The target is an Hsp20/alpha crystallin family protein from a Methanomicrobiales archaeon: MAALRVAPYVCVYSDENEENLHIEIELPGVEKRDITFRMQETGFSIDAVRGDVRYVGTYAVSCPVDPDRAKATFKNGLLTVDVPYIEPTPEEVKEIAITE

The starting design is a 67-residue minibinder: RRKYVFVLGVNVPDDVPPEDVAEYADFYYQEDPDGDEEDDEEFEAEAEEFFDELLRNLLEFLRELRQ

Predicted structure:
């Protein structure tokens, strides 16, 4: 399996109320079942394969978030994640379910 | 109250040893507050303060993911 390793386009910002972190990851041509998105309080990672391309990236964020309340959706080649900010707590890695 | 979100990310092959990962890490651009000139030095100082912590957390997360 000789897919070309590519960093996806990622956009990260706070929502209008500064209550949630908003993440957008462009994954053109990828099918939802081929996406692995993982998140912890201070970071997230993406690994997604489309035949000839593997989108991979690992990221840390400065403000802790609550992965238990993360909501991820994938549509039209765009993975979007909304996750509330929290006060600092001990970290826990979680695989985030992706929905329609 | 304005709040910056600093994001440090990497895309490295699995064969890059952890001690070399820092060379590949970049801050991702986030929405800039209104562009106040006097805040530029404060922004850079804050980003620098977070870099070591972000890199540490990033490397730890990478190790967990590679298991």
């Amino acid at each position: 399996m000789a897919a070309l390793r590519v960093a996806p386009y990622v956009c990260v910002y706070s929502d209008e109320n500064e209550e949630n972190l908003h993440i957008e990851i462009e994954l053109p041509g990828v099918e939802k079942r081929d996406i692995t998105f993982r998140m912890q309080e201070t970071g997230f990672s993406i690994d997604a394969v489309r035949g000839d391309v593997r989108y991979v990236g690992t990221y840390a964020v400065s403000c802790p978030v609550d992965p238990d309340r993360a909501k991820a959706t994938f549509k039209n080649g765009l993975l979007t994640v909304d996750v509330p900010y929290i006060e600092p707590t001990p970290e826990e890695v979680k695989e985030i379910a992706i929905t329609e | 109250r304005r709040k910056y979100v600093f994001v440090l990310g990497v895309n490295v092959p699995d064969d890059v040893p952890p001690e070399d990962v820092a060379e590949y890490a970049d801050f991702y651009y986030q929405e800039d507050p209104d562009g106040d000139e006097e805040d530029d030095e404060e922004f850079e100082a804050e980003a620098e303060e977070f870099f070591d912590e972000l890199l540490r957390n990033l490397l730890e997360f990478l190790r967990e993911l590679r298991q």

The site centres on target residues Thr58 to Ser62. The binder's first strand pairs with this stretch through backbone hydrogen bonds, while its helix lies across it and reaches target Arg38 to Ser45. The binder's second strand sits near target Val10 and Val12. All structures and binding effects here are computed predictions, not measurements.

Each mutant alters the binder and is compared with the working design, the best so far, which stays unless a mutant is said to replace it.

Q: Binder Arg2 grazes target Glu18, and binder Gln30 grazes target Val12. Could you say whether p.Arg2Lys/p.Gln30His is predicted to favour binding?

A: It is predicted to be about neutral. Lys2 finds no lasting partner, while His30 rests against target Val12 and Tyr13 and hydrogen-bonds to the Val12 backbone. Extra contacts evidently need not bring a gain.

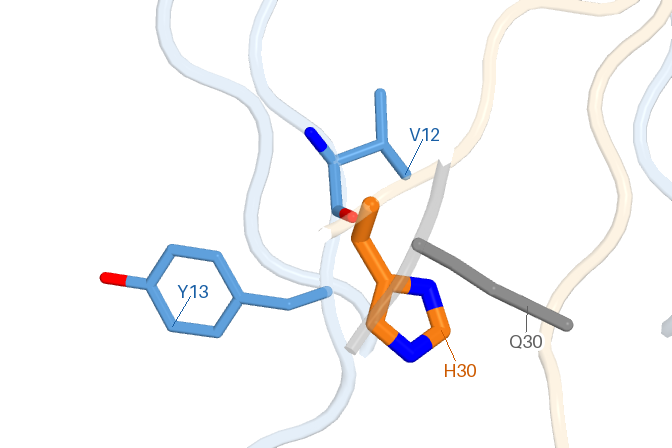
p.Gln30His beside target Val12 and Tyr13, with the old side chain grey, the new one orange and target residues blue. Each close-up shows one of several predicted models, with close polar atoms joined by dashes; some don't hold up in repeat predictions, and the text doesn't count them.

Q: Binder Val12 hydrogen-bonds through its backbone to target Arg5, and binder Leu58 lies against target Thr58, Tyr59 and Ala60. Is p.Val12Tyr/p.Leu58Phe likely to strengthen predicted binding?

A: No, it probably weakens it. No reliable bound arrangement emerges. Both side chains grow, so crowding is plausible, but either could be responsible.

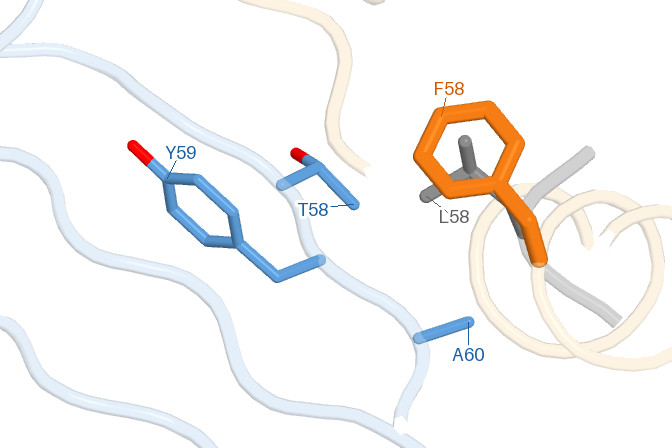
p.Leu58Phe with target Thr58, Tyr59 and Ala60.

Q: Binder Asn11 hydrogen-bonds to target Arg5 and touches Ala7, while binder Leu58 covers target Thr58 to Ala60. What is p.Asn11Trp/p.Leu58Trp expected to do to binding?

A: It greatly impairs predicted binding, and the complex cannot be modelled with confidence. Tryptophan may be too bulky between helix and target sheet, and it cannot reproduce asparagine's small polar amide at position 11.

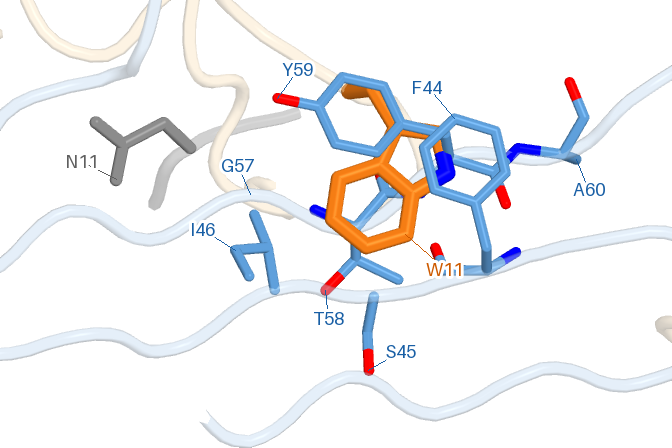
p.Asn11Trp laid onto the working design's pose, with target Phe44 to Ile46 and Gly57 to Ala60.

Q: Binder Tyr4 brushes target Ser62 and Cys63, and binder Gln30 brushes target Val12. Is p.Tyr4Phe/p.Gln30Tyr a favourable change for modelled binding?

A: It is modelled as neither favourable nor harmful. Phe4 stays peripheral, while Tyr30 lies along target Val10, Cys11 and Val12 and hydrogen-bonds to the Val10 backbone. Position 30 seems to have room for a ring.

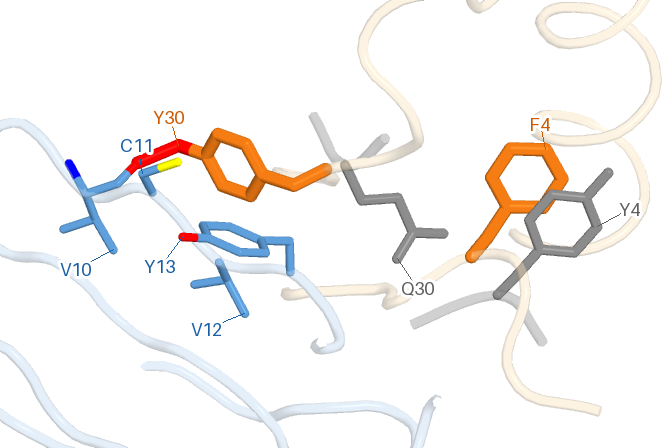
p.Gln30Tyr and p.Tyr4Phe, with target Val10 to Tyr13.

Q: Binder Leu8 pairs backbone to backbone with target Ala60, and binder Asn11 meets target Arg5 and Ala7. Is p.Leu8Tyr/p.Asn11Ile predicted to strengthen binding?

A: No, weaker binding is predicted, with no dependable placement of the binder. Isoleucine, like tryptophan, lacks asparagine's amide, which may matter beside target Arg5. Tyr8 could also disturb the pairing strand.

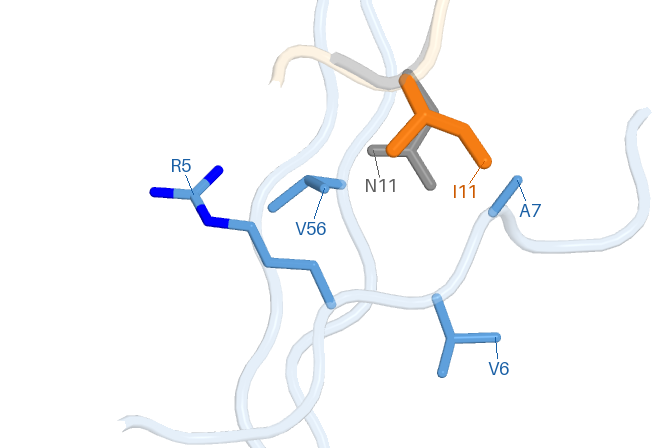
p.Asn11Ile with target Arg5, Val6, Ala7 and Val56.

Q: Binder Val10 shares backbone hydrogen bonding with target Thr58, and binder Leu58 rests on target Thr58 to Ala60. How should p.Val10Asn/p.Leu58Phe affect predicted binding?

A: It impairs predicted binding. Both positions keep their partners, but binder Phe50 leaves target Ser62, and contacts appear near the binder's N-terminus. The larger ring may shift the helix, or asparagine may suit a strand less well than valine.

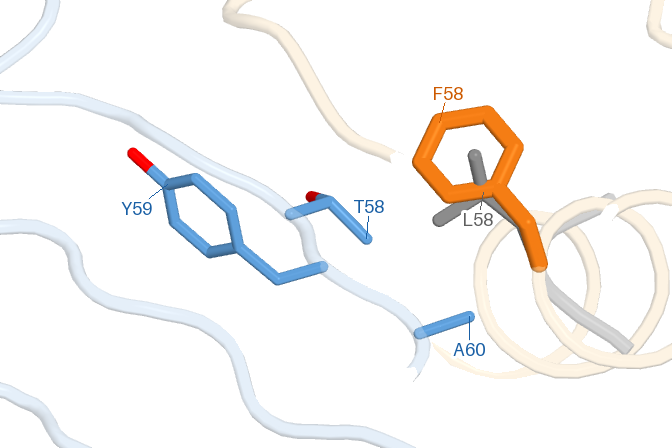
p.Leu58Phe against target Thr58 to Ala60.

Q: Binder Phe6 touches target Ser62 and bonds to it through the backbone, while binder Leu8 pairs with target Ala60. Would p.Phe6Arg/p.Leu8Lys be predicted to favour binding?

A: No, the prediction is unfavourable, and the binder's position becomes uncertain. Backbone bonds need no particular side chain, so the charged replacements may instead unsettle the hydrophobic packing that holds this strand in place.

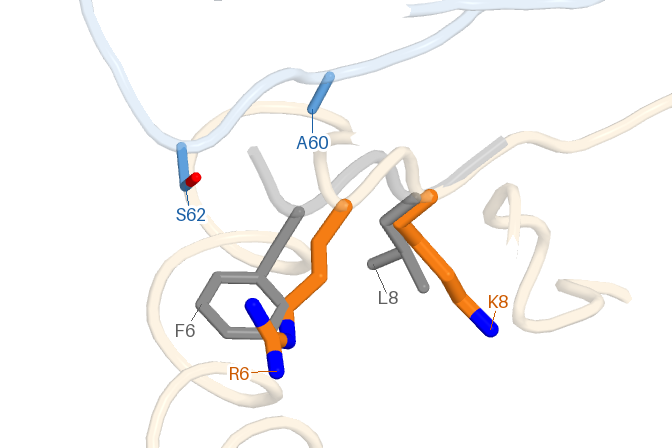
p.Phe6Arg and p.Leu8Lys, with target Ala60 and Ser62.

Q: Binder Gly9 lightly contacts target Thr58 and Tyr59, and binder Leu54 sits against target Ala60, Val61 and Ser62. Is p.Gly9Leu/p.Leu54Val likely to strengthen modelled binding?

A: No, it probably weakens it greatly, and no trustworthy complex results. Leucine may not fit where glycine has no side chain, while valine has less reach than leucine and suits helices less well.

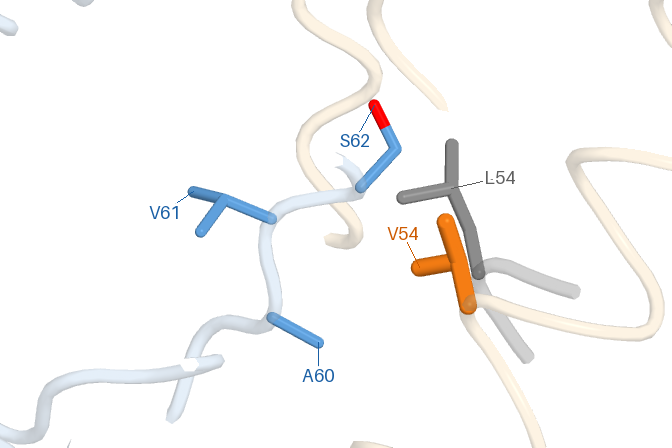
p.Leu54Val with target Ala60, Val61 and Ser62.

Q: Binder Leu62 contacts target Thr58, and binder Leu65 contacts target Arg38. What does p.Leu62Gly/p.Leu65Phe do to predicted binding?

A: It severely impairs predicted binding, leaving the docking unresolved. Glycine removes a hydrophobic side chain and tends to loosen helices, a likely explanation, though Phe65 may contribute.

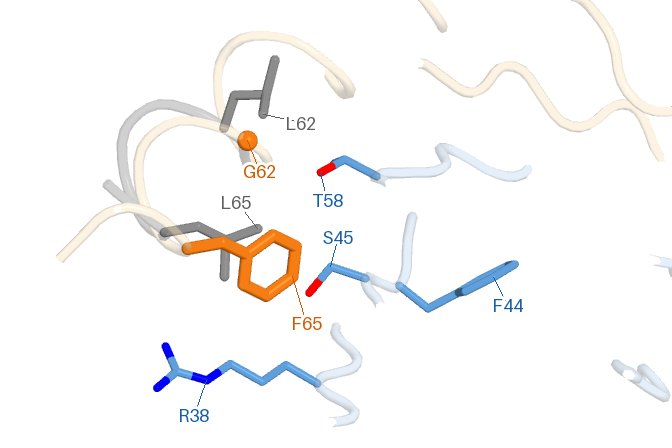
p.Leu65Phe and p.Leu62Gly, with target Arg38, Phe44, Ser45 and Thr58.

Q: Binder Leu58 spans target Thr58 to Ala60, and binder Leu62 also meets target Thr58. Could you say whether p.Leu58Ser/p.Leu62Met is expected to favour binding?

A: It is expected to be highly unfavourable, and no convincing complex forms in the model. Small, polar serine probably leaves a hydrophobic patch uncovered. Given the earlier aromatic replacements, position 58 seems to need leucine's size, although each came with another substitution.

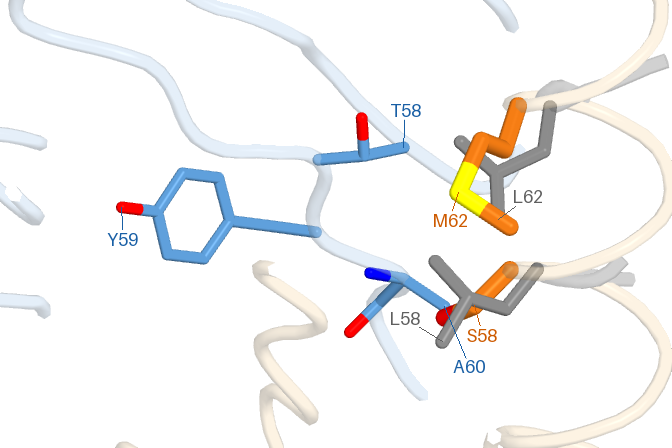
p.Leu58Ser and p.Leu62Met, with target Thr58, Tyr59 and Ala60.

Q: Binder Asn57 skims target Thr42, and binder Phe61 lies over target Gln40, Gly43, Phe44, Ser45 and Thr58. Is p.Asn57His/p.Phe61Trp predicted to strengthen binding?

A: No, it is probably neutral. His57 settles against target Thr42. Trp61 keeps the old contacts, reaches target Arg38 and hydrogen-bonds to the target Phe44 backbone. This broad patch apparently accepts a larger flat ring without rewarding it.

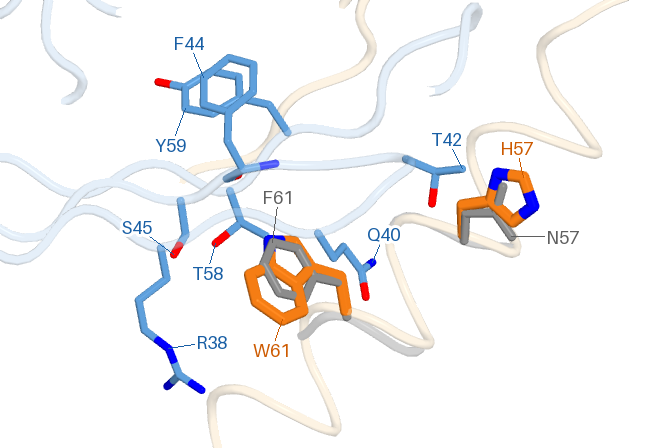
p.Phe61Trp and p.Asn57His, with target Arg38, Gln40, Thr42, Phe44, Ser45, Thr58 and Tyr59.

Q: Binder Lys3 touches target Cys63, and binder Val10 pairs with target Thr58. What effect is p.Lys3Pro/p.Val10Ala predicted to have on binding?

A: It leaves predicted binding essentially unchanged. Pro3 contacts target Glu18 instead, and binder Leu58 loses target Ala60. Ala10 preserves the strand pairing, suggesting that its backbone matters more than valine's bulk.

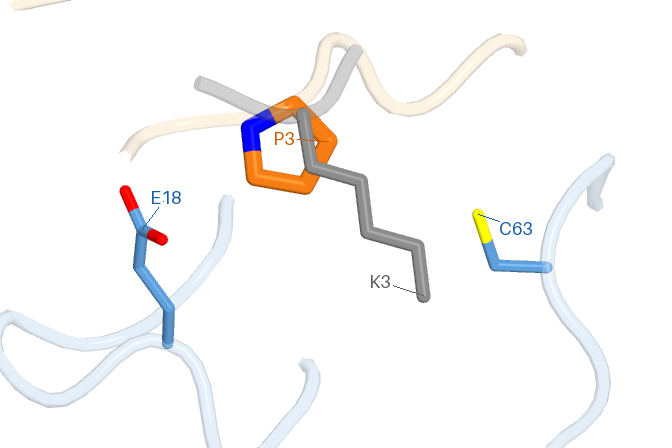
p.Lys3Pro with target Glu18 and Cys63.

Q: Binder Val10 bonds to the target Thr58 backbone, and binder Phe61 covers the patch around target Gly43. Is p.Val10Pro/p.Phe61Met a favourable change for predicted binding?

A: No, it is predicted to be very unfavourable, with no credible binding geometry. Proline lacks a backbone NH and fits poorly in strands, so it may break the pairing that alanine preserves. Methionine also gives up the flat ring at position 61.

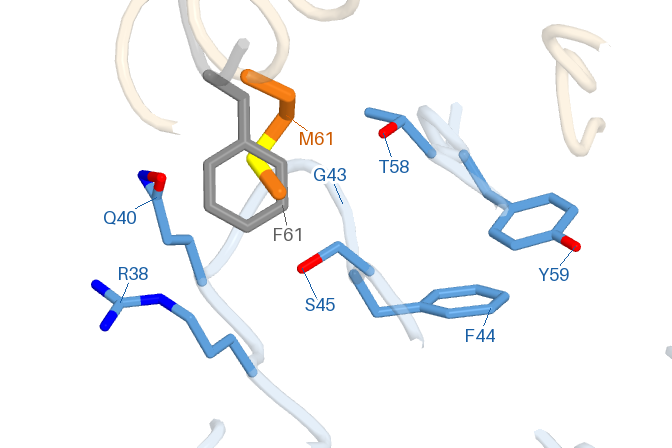
p.Phe61Met with target Arg38, Gln40, Gly43 to Ser45, Thr58 and Tyr59.

Q: Binder Gln30 only grazes target Val12, and binder Asp32 has no consistent target contact. Is p.Gln30Phe/p.Asp32Asn likely to strengthen predicted binding?

A: Yes, it likely does, and this mutant becomes the working design. Phe30 rests on target Val12, and Asn32 hydrogen-bonds to both the backbone and side chain of target Ser14. Binder Arg1 gains target Glu18, while binder Leu58 slips from target Ala60. Removing a negative charge near acidic target residues may help. The earlier rings at position 30 bring no gain, which hints at Asn32, but neither substitution is tested alone.

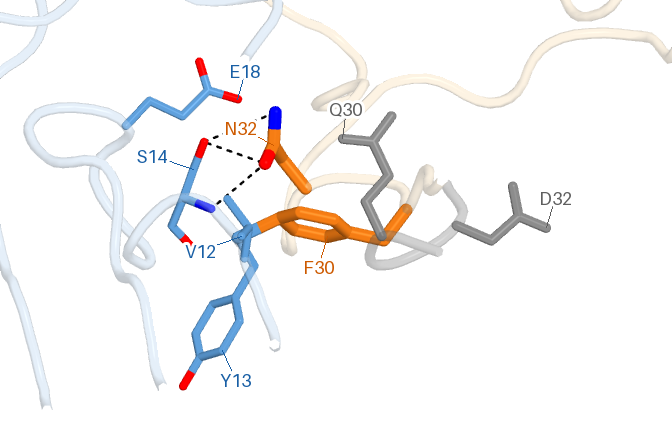
p.Gln30Phe and p.Asp32Asn, with target Val12, Tyr13, Ser14 and Glu18.

Q: Binder Leu59 makes no steady contact with the target, and binder Glu64 just brushes target Gln40. What is p.Leu59Ile/p.Glu64Val expected to do to binding?

A: It enhances predicted binding, and both substitutions join the working design. Ile59 remains away from the target, and Val64 still only skims target Gln40. The contacts do not explain the gain.

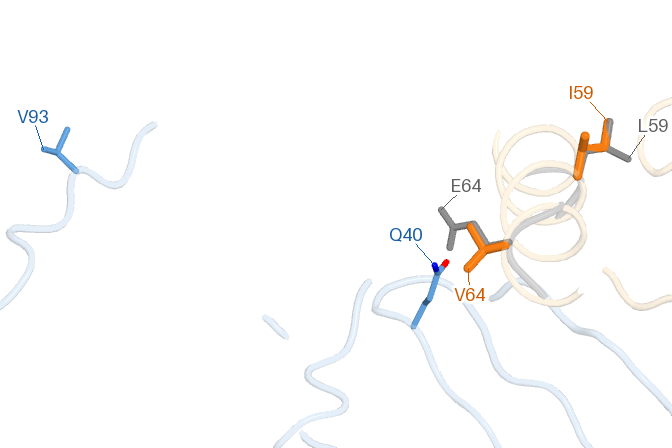
p.Glu64Val and p.Leu59Ile, with target Gln40 and Val93.

Q: Binder Arg1 now forms a salt bridge with target Glu18, and binder Val5 touches target Tyr13 and Leu21. Could you say whether p.Arg1Ser/p.Val5Thr is predicted to favour binding?

A: Yes, the prediction is favourable, and this becomes the working design. Ser1 gives up the salt bridge. Thr5 lies against target Val12 and Tyr13 and hydrogen-bonds to the target Ser14 backbone. Binder Phe6 loses its hydrogen bonds to target Ser62, which binder Glu53 and Leu54 now touch, and the binder Asn11 backbone bonds to target Arg5. Threonine keeps valine's branched shape while adding a hydroxyl, a plausible advantage, though Ser1 may share the credit.

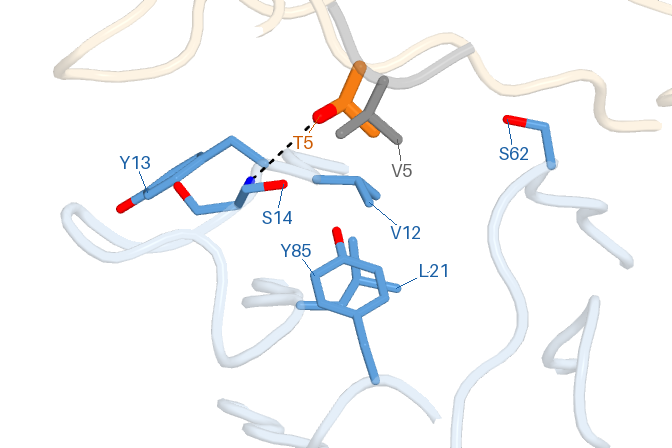
p.Val5Thr with target Val12, Tyr13, Ser14, Leu21, Ser62 and Tyr85.

Q: Binder Asn32 hydrogen-bonds to the target Ser14 backbone, and binder Phe61 covers target Met39, Gln40, Gly43 to Ser45 and Thr58. Is p.Asn32Lys/p.Phe61Leu expected to strengthen binding?

A: No, much weaker binding is expected. Lys32 holds no partner, and Leu61 shifts toward target Thr42 and Ala60, leaving Met39, Phe44, Ser45 and Thr58. Binder Thr5 loses its contacts too, although binder Phe6 regains its bonds to target Ser62. Losing both the amide and the ring probably loosens separate ends of the interface.

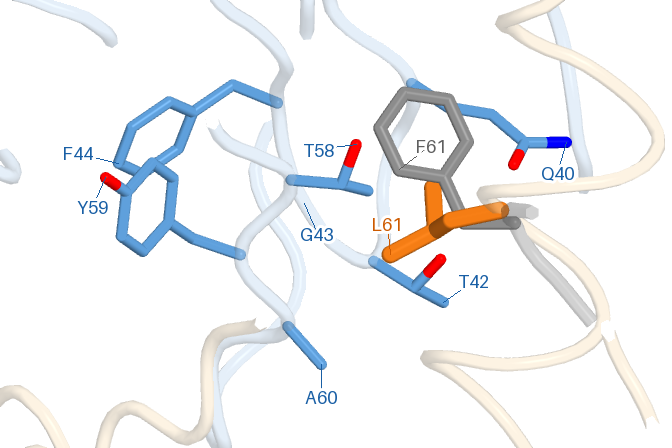
p.Phe61Leu with target Gln40, Thr42 to Phe44 and Thr58 to Ala60.

Q: Binder Arg2 hydrogen-bonds through its backbone to target Glu18, and binder Leu58 lies on target Thr58 to Ala60. How does p.Arg2Tyr/p.Leu58Tyr affect modelled binding?

A: It sharply impairs modelled binding. Tyr2 only brushes target Glu18, which bonds to binder Ser1 instead. Tyr58 keeps leucine's partners, but binder Asn11 loses its backbone bond to target Arg5. A ring at position 58 may again displace the binder, though Tyr2 cannot be ruled out.

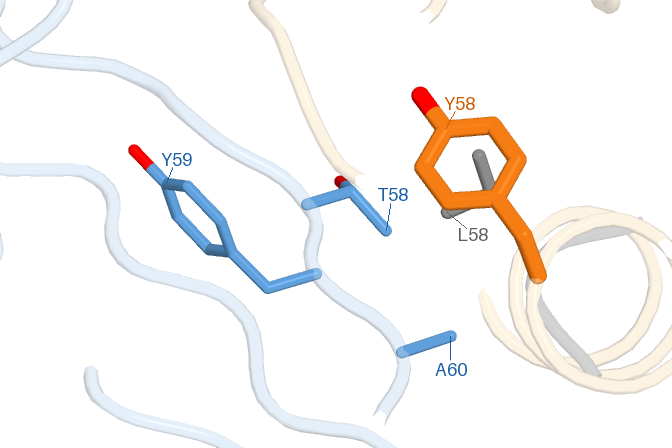
p.Leu58Tyr with target Thr58, Tyr59 and Ala60.

The best design overall carries p.Arg1Ser/p.Val5Thr/p.Gln30Phe/p.Asp32Asn/p.Leu59Ile/p.Glu64Val. Its interface is modelled confidently, and it is predicted to bind far better than the start: SRKYTFVLGVNVPDDVPPEDVAEYADFYYFENPDGDEEDDEEFEAEAEEFFDELLRNLIEFLRVLRQ

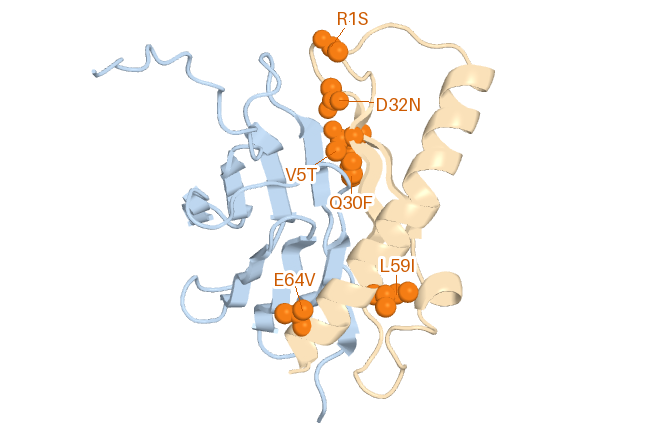
The whole final complex, with the target pale blue, the binder pale orange and side chains that differ from the start as orange spheres.

The predictions favour a binder that pairs a strand with the target and lays a hydrophobic helix face beside it. Binder positions 8 and 10 supply backbone bonds to target Ala60 and Thr58, while positions 11 and 12 hold target Arg5. On the helix, leucines at binder positions 54, 58 and 62 cover target Thr58 to Ser62, Leu65 meets target Arg38, and position 61 prefers an aromatic ring over target Gly43 to Ser45. Along target Val10 to Ser14, the favoured combination is binder Phe30 with small, uncharged hydrogen-bonding side chains, Thr5 and Asn32.

Because every mutant carries paired substitutions, the cautions for single positions are inferences. The predictions argue against larger or much smaller residues at binder position 58, losing the ring at 61, proline at 10, glycine at 62, bulk at 9, hydrophobic replacements for Asn11 and charges at 6 and 8. Added contacts alone do not guarantee stronger predicted binding.